Editing an antibody Fv against acylphosphatase

The target is acylphosphatase from Planctomycetota: MFAVQVRYYGRVQGVGFRATARDTARGFKLGGWVRNEPDGTVLLHAQGPESEVEAFLADLHERMSRFITREERTSVAASDKFSSRFEILR

The starting Fv, numbered sequentially along each chain, is: VH: QVQLQQSGPELVKPGASVKMSCKASGYTFKKYAMGWVKQRTGQGLEWIGEIYPGEGITYYNEKFKDKATLTADKSSNTAYMQLSSLTSEDSAVYFCARRDLGDHNRMGYWGQGTTVTVSS VL: DIELTQSPASLSASVGETVTITCRASGNIFKLLAWYQQKQGKSPQLLVYKASKLADGVPSRFSGSGSGTQYSLKINSLQPEDFGSYYCQHWDGGTPPTFGGGTKLEIK

This is the structural model for those sequences.
Amino acid sequence: MFAVQVRYYGRVQGVGFRATARDTARGFKLGGWVRNEPDGTVLLHAQGPESEVEAFLADLHERMSRFITREERTSVAASDKFSSRFEILR
Amino acid sequence: QVQLQQSGPELVKPGASVKMSCKASGYTFKKYAMGWVKQRTGQGLEWIGEIYPGEGITYYNEKFKDKATLTADKSSNTAYMQLSSLTSEDSAVYFCARRDLGDHNRMGYWGQGTTVTVSS
Amino acid sequence: DIELTQSPASLSASVGETVTITCRASGNIFKLLAWYQQKQGKSPQLLVYKASKLADGVPSRFSGSGSGTQYSLKINSLQPEDFGSYYCQHWDGGTPPTFGGGTKLEIK
Repeated sequence: MFAVQVRYYGRVQGVGFRATARDTARGFKLGGWVRNEPDGTVLLHAQGPESEVEAFLADLHERMSRFITREERTSVAASDKFSSRFEILR
Repeated sequence: QVQLQQSGPELVKPGASVKMSCKASGYTFKKYAMGWVKQRTGQGLEWIGEIYPGEGITYYNEKFKDKATLTADKSSNTAYMQLSSLTSEDSAVYFCARRDLGDHNRMGYWGQGTTVTVSS
Repeated sequence: DIELTQSPASLSASVGETVTITCRASGNIFKLLAWYQQKQGKSPQLLVYKASKLADGVPSRFSGSGSGTQYSLKINSLQPEDFGSYYCQHWDGGTPPTFGGGTKLEIK
């Protein structure tokens, strides 16, 4: 199971980023979550077939590119909790 | 140019198994899911399942999980579907279709179909 | 699981007419709906995806619309090559893809 976390920097809070991520995740065979971080970044976890996760991240980047100044991607262990659903966390 | 070439028609007896193929060309085989769809004569379309050839991950419609087995061979860019314990209900045309991943409901490329006829 | 209800099940129309086929979902599908055309004896062909986006090479007389649970495919100025069956399809990544029951379009 392919799993990554991505930290997004820029004007990424208060611009509909989390809602856009959830909406974009619909129709992809993946699970995960997205949340605002206290330091002003957005943290996203995605897991599933590698082709699904990569396509989702590319689509999300295209939709939100004007707000993103930097992304940091980290490979992570897959979570049993979010195997088939993509959620906004608070 | 993306092409999906399916194997030829099958005439088989009840209780047997059949394995059909879908050879892909014109794109990176392991980067896209390959779906399979059943259509009985004069009837609609039923999704059977899909395979991710890169990892070998499969997903099945619950209706078909005990009927169909999906595999893929990355070295030949070929996806396979095996149907087991055939009955007359399995007589149909079976399509493979590549599912695009950037725009979720997009099965833009279809094979020509493999007709399976189950007769005693 | 989302169920799709297509209507009408069949219709006849003349060349040059405009027709509309509908697809109703049992719950909100967030425009995750595609339309396919299938001519007799052939494989399905994608016409529309994401409810309203035309696939490459599809004539502009085809258009899709809708939101929430209600979606339509409109065919302006019917041509002889438009006869066949039309299917809507939904998939949200979490449940199996589902197809509508189909609409058979016959040209008078």

All structures and binding effects described here are computed predictions rather than measurements.

What does heavy Y52L/Y59F/L101K with light G94H do to the starting design, our first reference? The modelled interface deteriorates. Heavy Leu52 lacks the tyrosine's hydrogen bond to target Glu52, heavy Phe59 leaves target Pro49, and heavy Lys101 only grazes target Ala55, where leucine packed. New contacts, including light His94 against target Lys29 and Ser84, apparently cannot compensate.

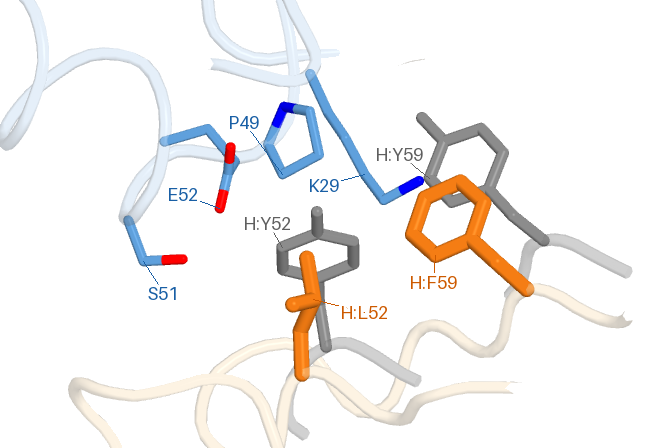
Heavy Y52L/Y59F is shown with old side chains gray, new ones orange, and target Lys29, Pro49, Ser51 and Glu52 blue. Each close-up shows one of several predicted models, with close polar atoms joined by dashes; the text goes by what most predictions agree on, which may be fewer bonds.

How does heavy E55D/L101F with light F30N/T95S fare? It brings a large predicted loss. The edits alter residues that meet target Arg26, Pro49, Glu50, Ser51 and Ala55, but the mutant cannot be placed reliably, so the cause is unclear.

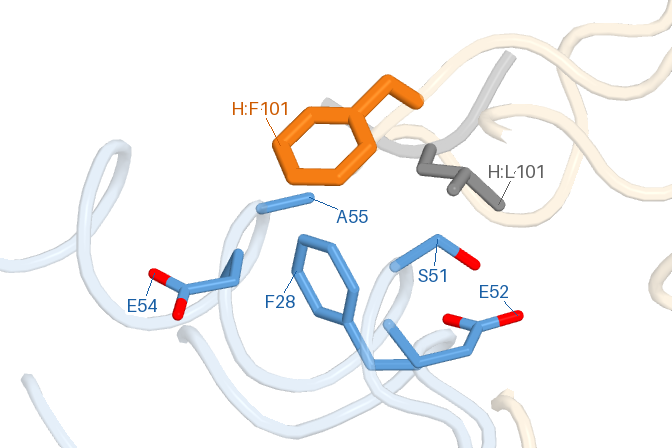
Heavy L101F is overlaid on the reference pose near target Phe28, Ser51, Glu52 and Ala55.

What about heavy K31I/Y52G? It is predicted to be strongly deleterious, and no dependable pose emerges. Heavy Lys31 only brushes target Ser51, so removing the heavy Tyr52 ring from target Pro49 and Glu52 is the likelier cause.

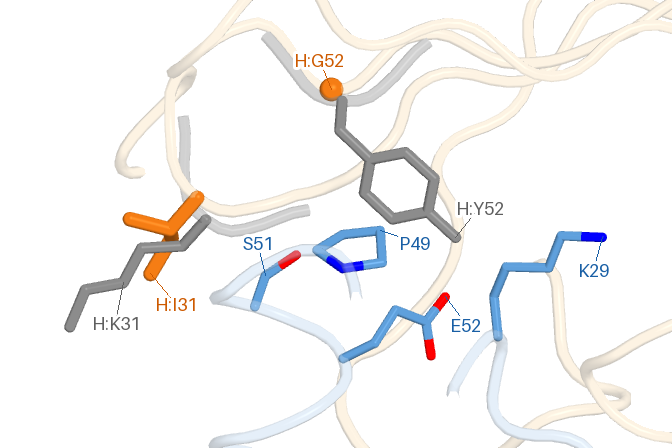
Heavy K31I/Y52G is overlaid on the reference pose beside target Lys29, Pro49, Ser51 and Glu52.

What follows from light W91H/D92M? The modelled interface improves, and this mutant becomes the reference. Light Trp91 lies against target Gly27, Phe28 and Lys29, whereas both new residues touch the target only lightly. Heavy Glu50 gains a salt bridge to target Lys29, and heavy Asn105 a hydrogen bond to the target Gly27 backbone. Removing the bulky indole may let these polar partners meet.

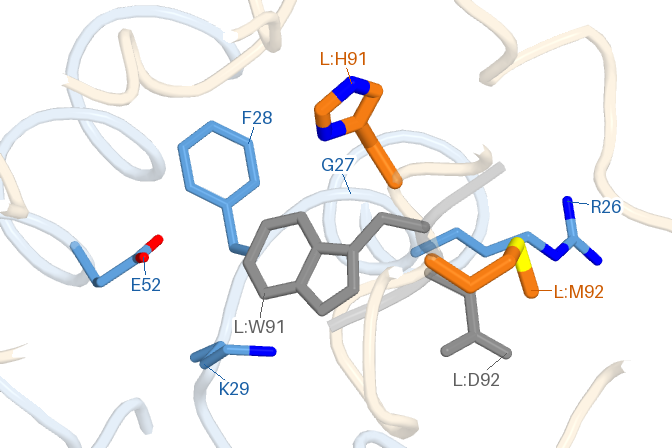
Light W91H/D92M appears with target Arg26, Gly27, Phe28 and Lys29.

How does heavy Y52S/Y59E compare? It is inferior by the score. Both tyrosines rest on target Lys29 and Pro49. Heavy Glu59 forms a salt bridge with that lysine, but heavy Ser52 keeps only faint contacts and loses the hydrogen bond to target Glu52. The charge pair seems a poor exchange for the rings.

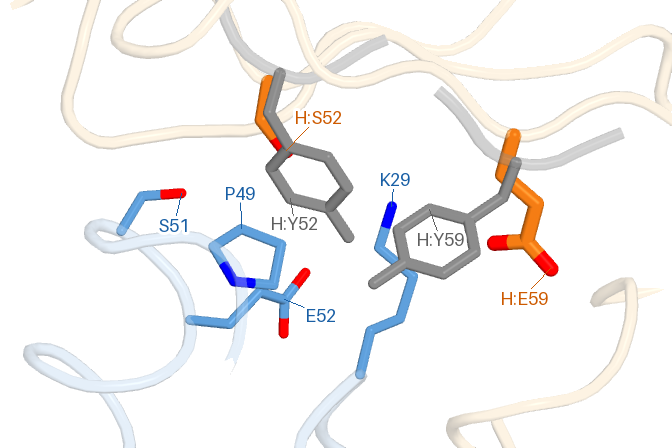
Heavy Y52S/Y59E is drawn beside target Lys29, Pro49, Ser51 and Glu52.

What happens with heavy E55D/L101P/D103E and light L32F? The result is a predicted gain, and all four edits are carried forward. Heavy Pro101 meets target Phe28, where leucine lay along Ser51, Glu52 and Ala55, and heavy Gly102 gains a backbone hydrogen bond to target Gly27. Heavy Glu103 keeps the salt bridge to target Arg63 without sitting near the like-charged target Asp59. Light Phe32 extends from target Arg26 to Gly27, while heavy Asp55 retains the bond to the target Glu50 backbone. Better loop fit and less repulsion may outweigh the lost bridge from heavy Glu50 to target Lys29, though no single edit can be credited.

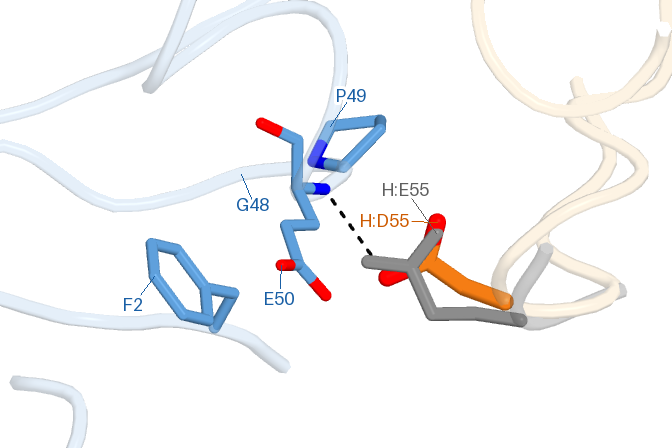
Heavy E55D is shown with target Phe2, Gly48, Pro49 and Glu50.

Where does heavy I57W/R99F/G102V/E103W lead? The modelled interface deteriorates sharply. The salt bridges from heavy Arg99 to target Glu52 and heavy Glu103 to target Arg63 vanish, as does the backbone bond from heavy Gly102, and the pose shifts. New hydrophobic contacts with target Phe28, Ala55 and Ala58 appear unable to replace these polar anchors.

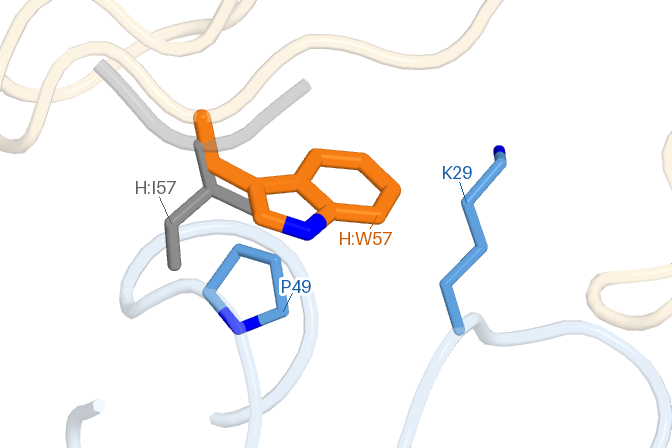
Heavy I57W appears beside target Lys29 and Pro49.

What does light H91I do alone? It is predicted to be beneficial and joins the reference. Histidine grazes target Arg26, while isoleucine has no lasting target contact. Heavy Tyr52 gains contact with target Lys29 and loses its hydrogen bond to target Glu52. These contacts do not clearly explain the gain, which may be indirect.

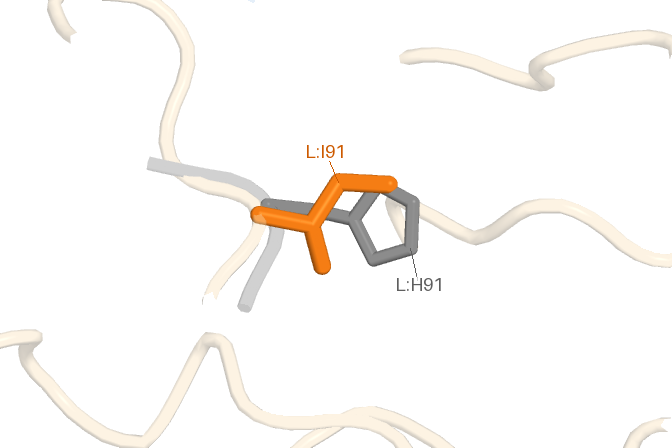
Light H91I is shown with no target residue close enough to draw.

And heavy E50D? This edit gives a predicted loss. Glutamate just reaches target Lys29, and the shorter aspartate does not. Heavy Tyr52 regains its hydrogen bond to target Glu52, but heavy Arg99 loses its salt bridge there and heavy Pro101 its contact, suggesting that heavy Glu50 helps position its neighbours.

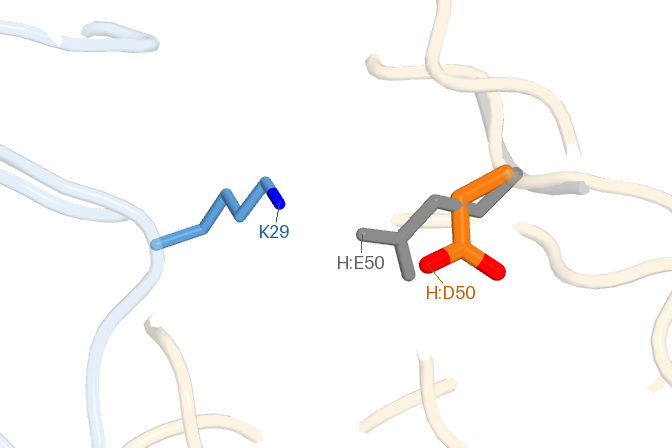
Heavy E50D is drawn with target Lys29.

How does light F30I/G93S perform? It is inferior by the score. Light Ile30 still touches target Arg26, and light Ser93 keeps glycine's backbone bond to that residue while adding packing and hydrogen bonding. The contacts leave the loss unexplained.

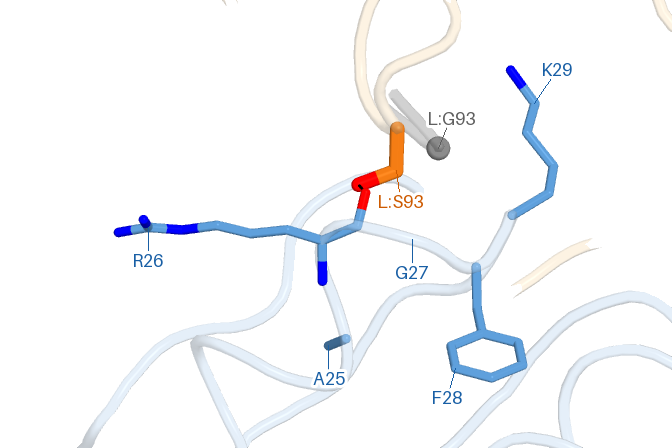
Light G93S is shown with target Ala25 through Lys29.

What is the effect of light G94R? It is predicted to be strongly deleterious. Glycine skims target Phe28, whereas arginine bonds to the target Ala25 backbone, and polar contacts with target Lys29 appear elsewhere. Since contacts are added, the cost may lie in crowding or in the loop's need for a flexible glycine.

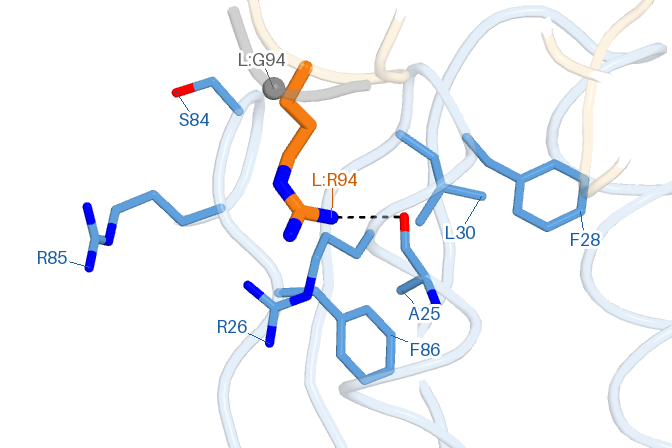
Light G94R appears among target Ala25, Arg26, Phe28 and Arg85.

What comes of heavy D55R/G102W with light G93Y/G94W? The mutant is far inferior by the score and has no reliable pose. Heavy Gly102 and light Gly93 normally bond backbone to backbone with target Gly27 and Arg26, respectively. Large rings may obstruct that close approach, although the charge reversal could also contribute.

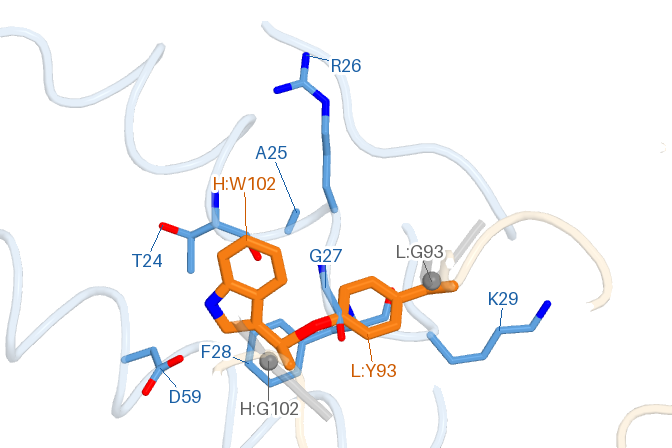
Light G93Y and heavy G102W are overlaid on the reference pose near target Thr24 through Lys29 and Asp59.

How about light F30L/G93Y? A large predicted loss results. Both positions keep their contacts with target Arg26, and light Tyr93 spreads over target Gly27, Phe28 and Lys29. Across the interface, heavy Asp55 loses its packing against target Pro49, so accommodating the ring may disturb the wider fit.

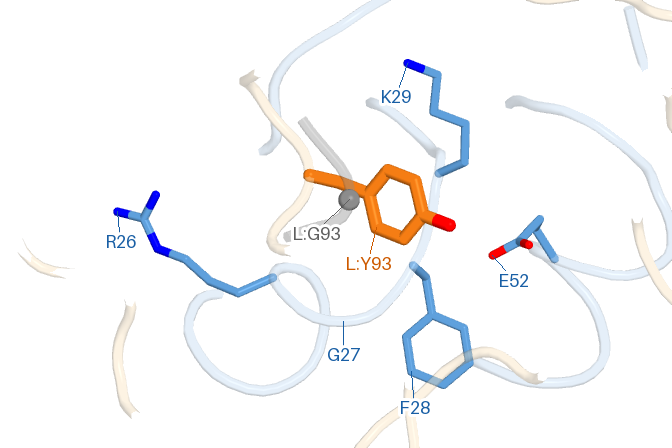
Light G93Y is drawn with target Arg26 through Lys29 and Glu52.

What does heavy Y52H with light F30N change? It is predicted to be neutral, and the reference stays. Heavy His52 leaves target Lys29 but still lies against Pro49 and Glu52, and light Asn30 still meets target Arg26. A smaller ring seems able to do much of tyrosine's work.

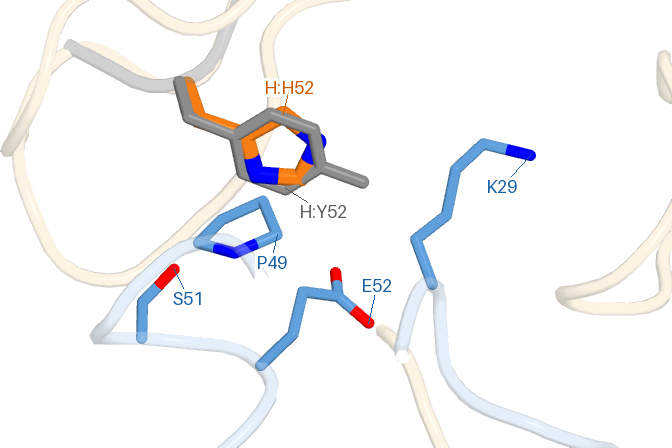
Heavy Y52H appears with target Lys29, Pro49, Ser51 and Glu52.

How does heavy K31S/P101M/N105S with light G93T turn out? The modelled interface deteriorates greatly. Heavy Met101 adds contact with target Ser51 and Ala55, and light Thr93 bonds to the target Phe28 backbone, but heavy Ser105 loses asparagine's bond to target Gly27. That loss, or loop changes from replacing proline and glycine, could be responsible.

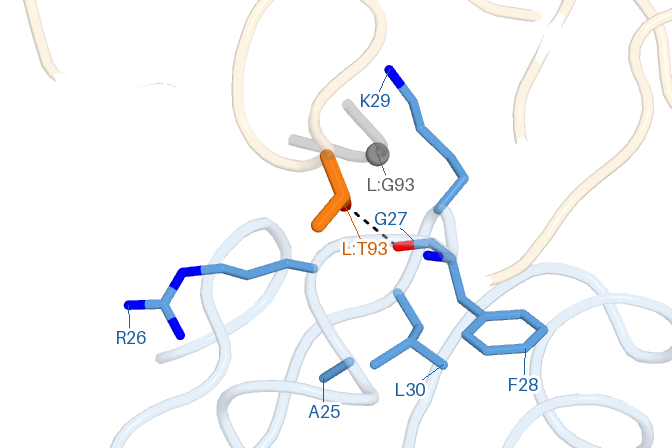
Light G93T is shown beside target Ala25 through Leu30.

What of heavy Y59H/P101L with light F30Y/F32Y? The predicted loss is large. Heavy Leu101 reaches target Ser51 and Ala55, and light Tyr32 bonds to the target Gly27 backbone. However, heavy His59 gives up target Pro49, and heavy Tyr52 leaves target Lys29. Thinner aromatic packing and the loss of proline's rigidity are plausible causes.

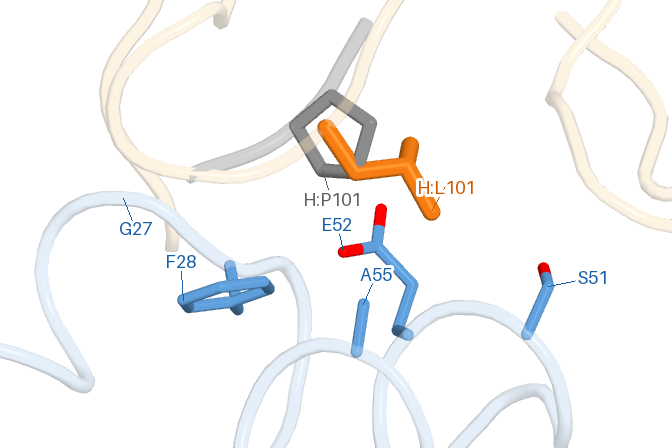
Heavy P101L is drawn with target Gly27, Phe28, Ser51, Glu52 and Ala55.

What does light F30V/G93D produce? It is far inferior by the score, and the Fv adopts a different pose. Both positions leave target Arg26: light Val30 meets target Ser75 and Val76, while light Asp93 pairs with target Arg7 near the like-charged target Glu37. The original site may accommodate this pair of edits poorly.

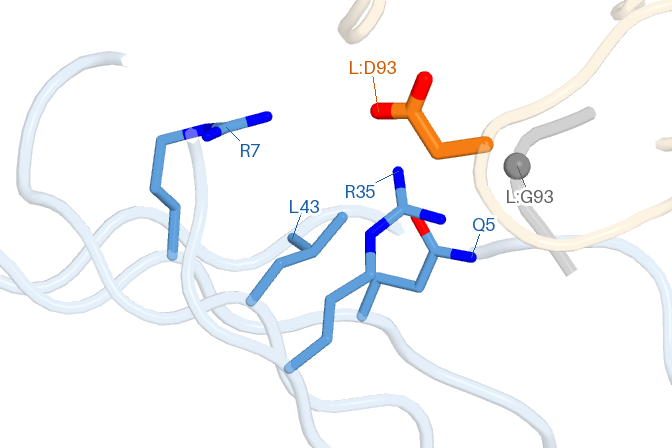
Light G93D is shown near target Gln5, Arg7, Arg35 and Leu43, with the reference overlaid on the mutant's pose.

The best design carries heavy E55D/L101P/D103E and light L32F/W91I/D92M, and is far superior to the start by the score: VH: QVQLQQSGPELVKPGASVKMSCKASGYTFKKYAMGWVKQRTGQGLEWIGEIYPGDGITYYNEKFKDKATLTADKSSNTAYMQLSSLTSEDSAVYFCARRDPGEHNRMGYWGQGTTVTVSS VL: DIELTQSPASLSASVGETVTITCRASGNIFKFLAWYQQKQGKSPQLLVYKASKLADGVPSRFSGSGSGTQYSLKINSLQPEDFGSYYCQHIMGGTPPTFGGGTKLEIK

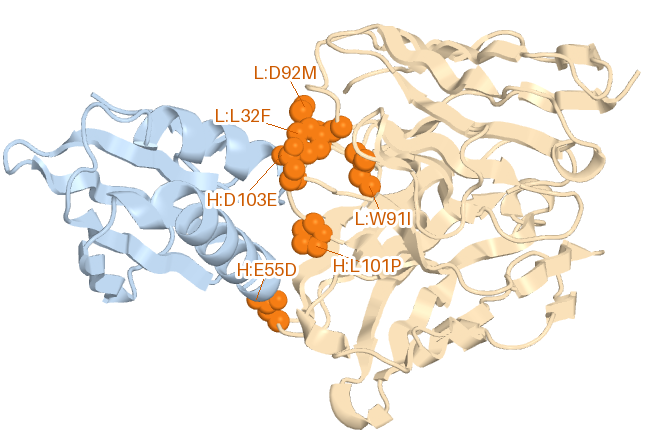
The final complex shows the target in pale blue, the binder in pale orange and side chains that differ from the start as orange spheres.

The predictions favor a binder that fits closely against target Arg26 through Lys29 while covering Pro49 and Glu52. On the heavy chain, that means aromatic rings at 52 and 59, with Asp55 and Ile57 beside target Pro49. Heavy Arg99 and Glu103 supply opposite charges for target Glu52 and Arg63, and heavy position 50 does better with glutamate than aspartate. Heavy Pro101 rests on target Phe28, while heavy Gly102 and Asn105 bond to the target Gly27 backbone.

On the light chain, the predictions favor Phe30 and Phe32 against target Arg26, isoleucine over histidine at 91, and glycines at 93 and 94, though position 93 is only ever changed alongside other edits. They disfavor enlarging those glycines, removing the ring at heavy 52, and trading salt bridges for hydrophobic bulk. Extra contacts alone are a poor guide to predicted binding at this site.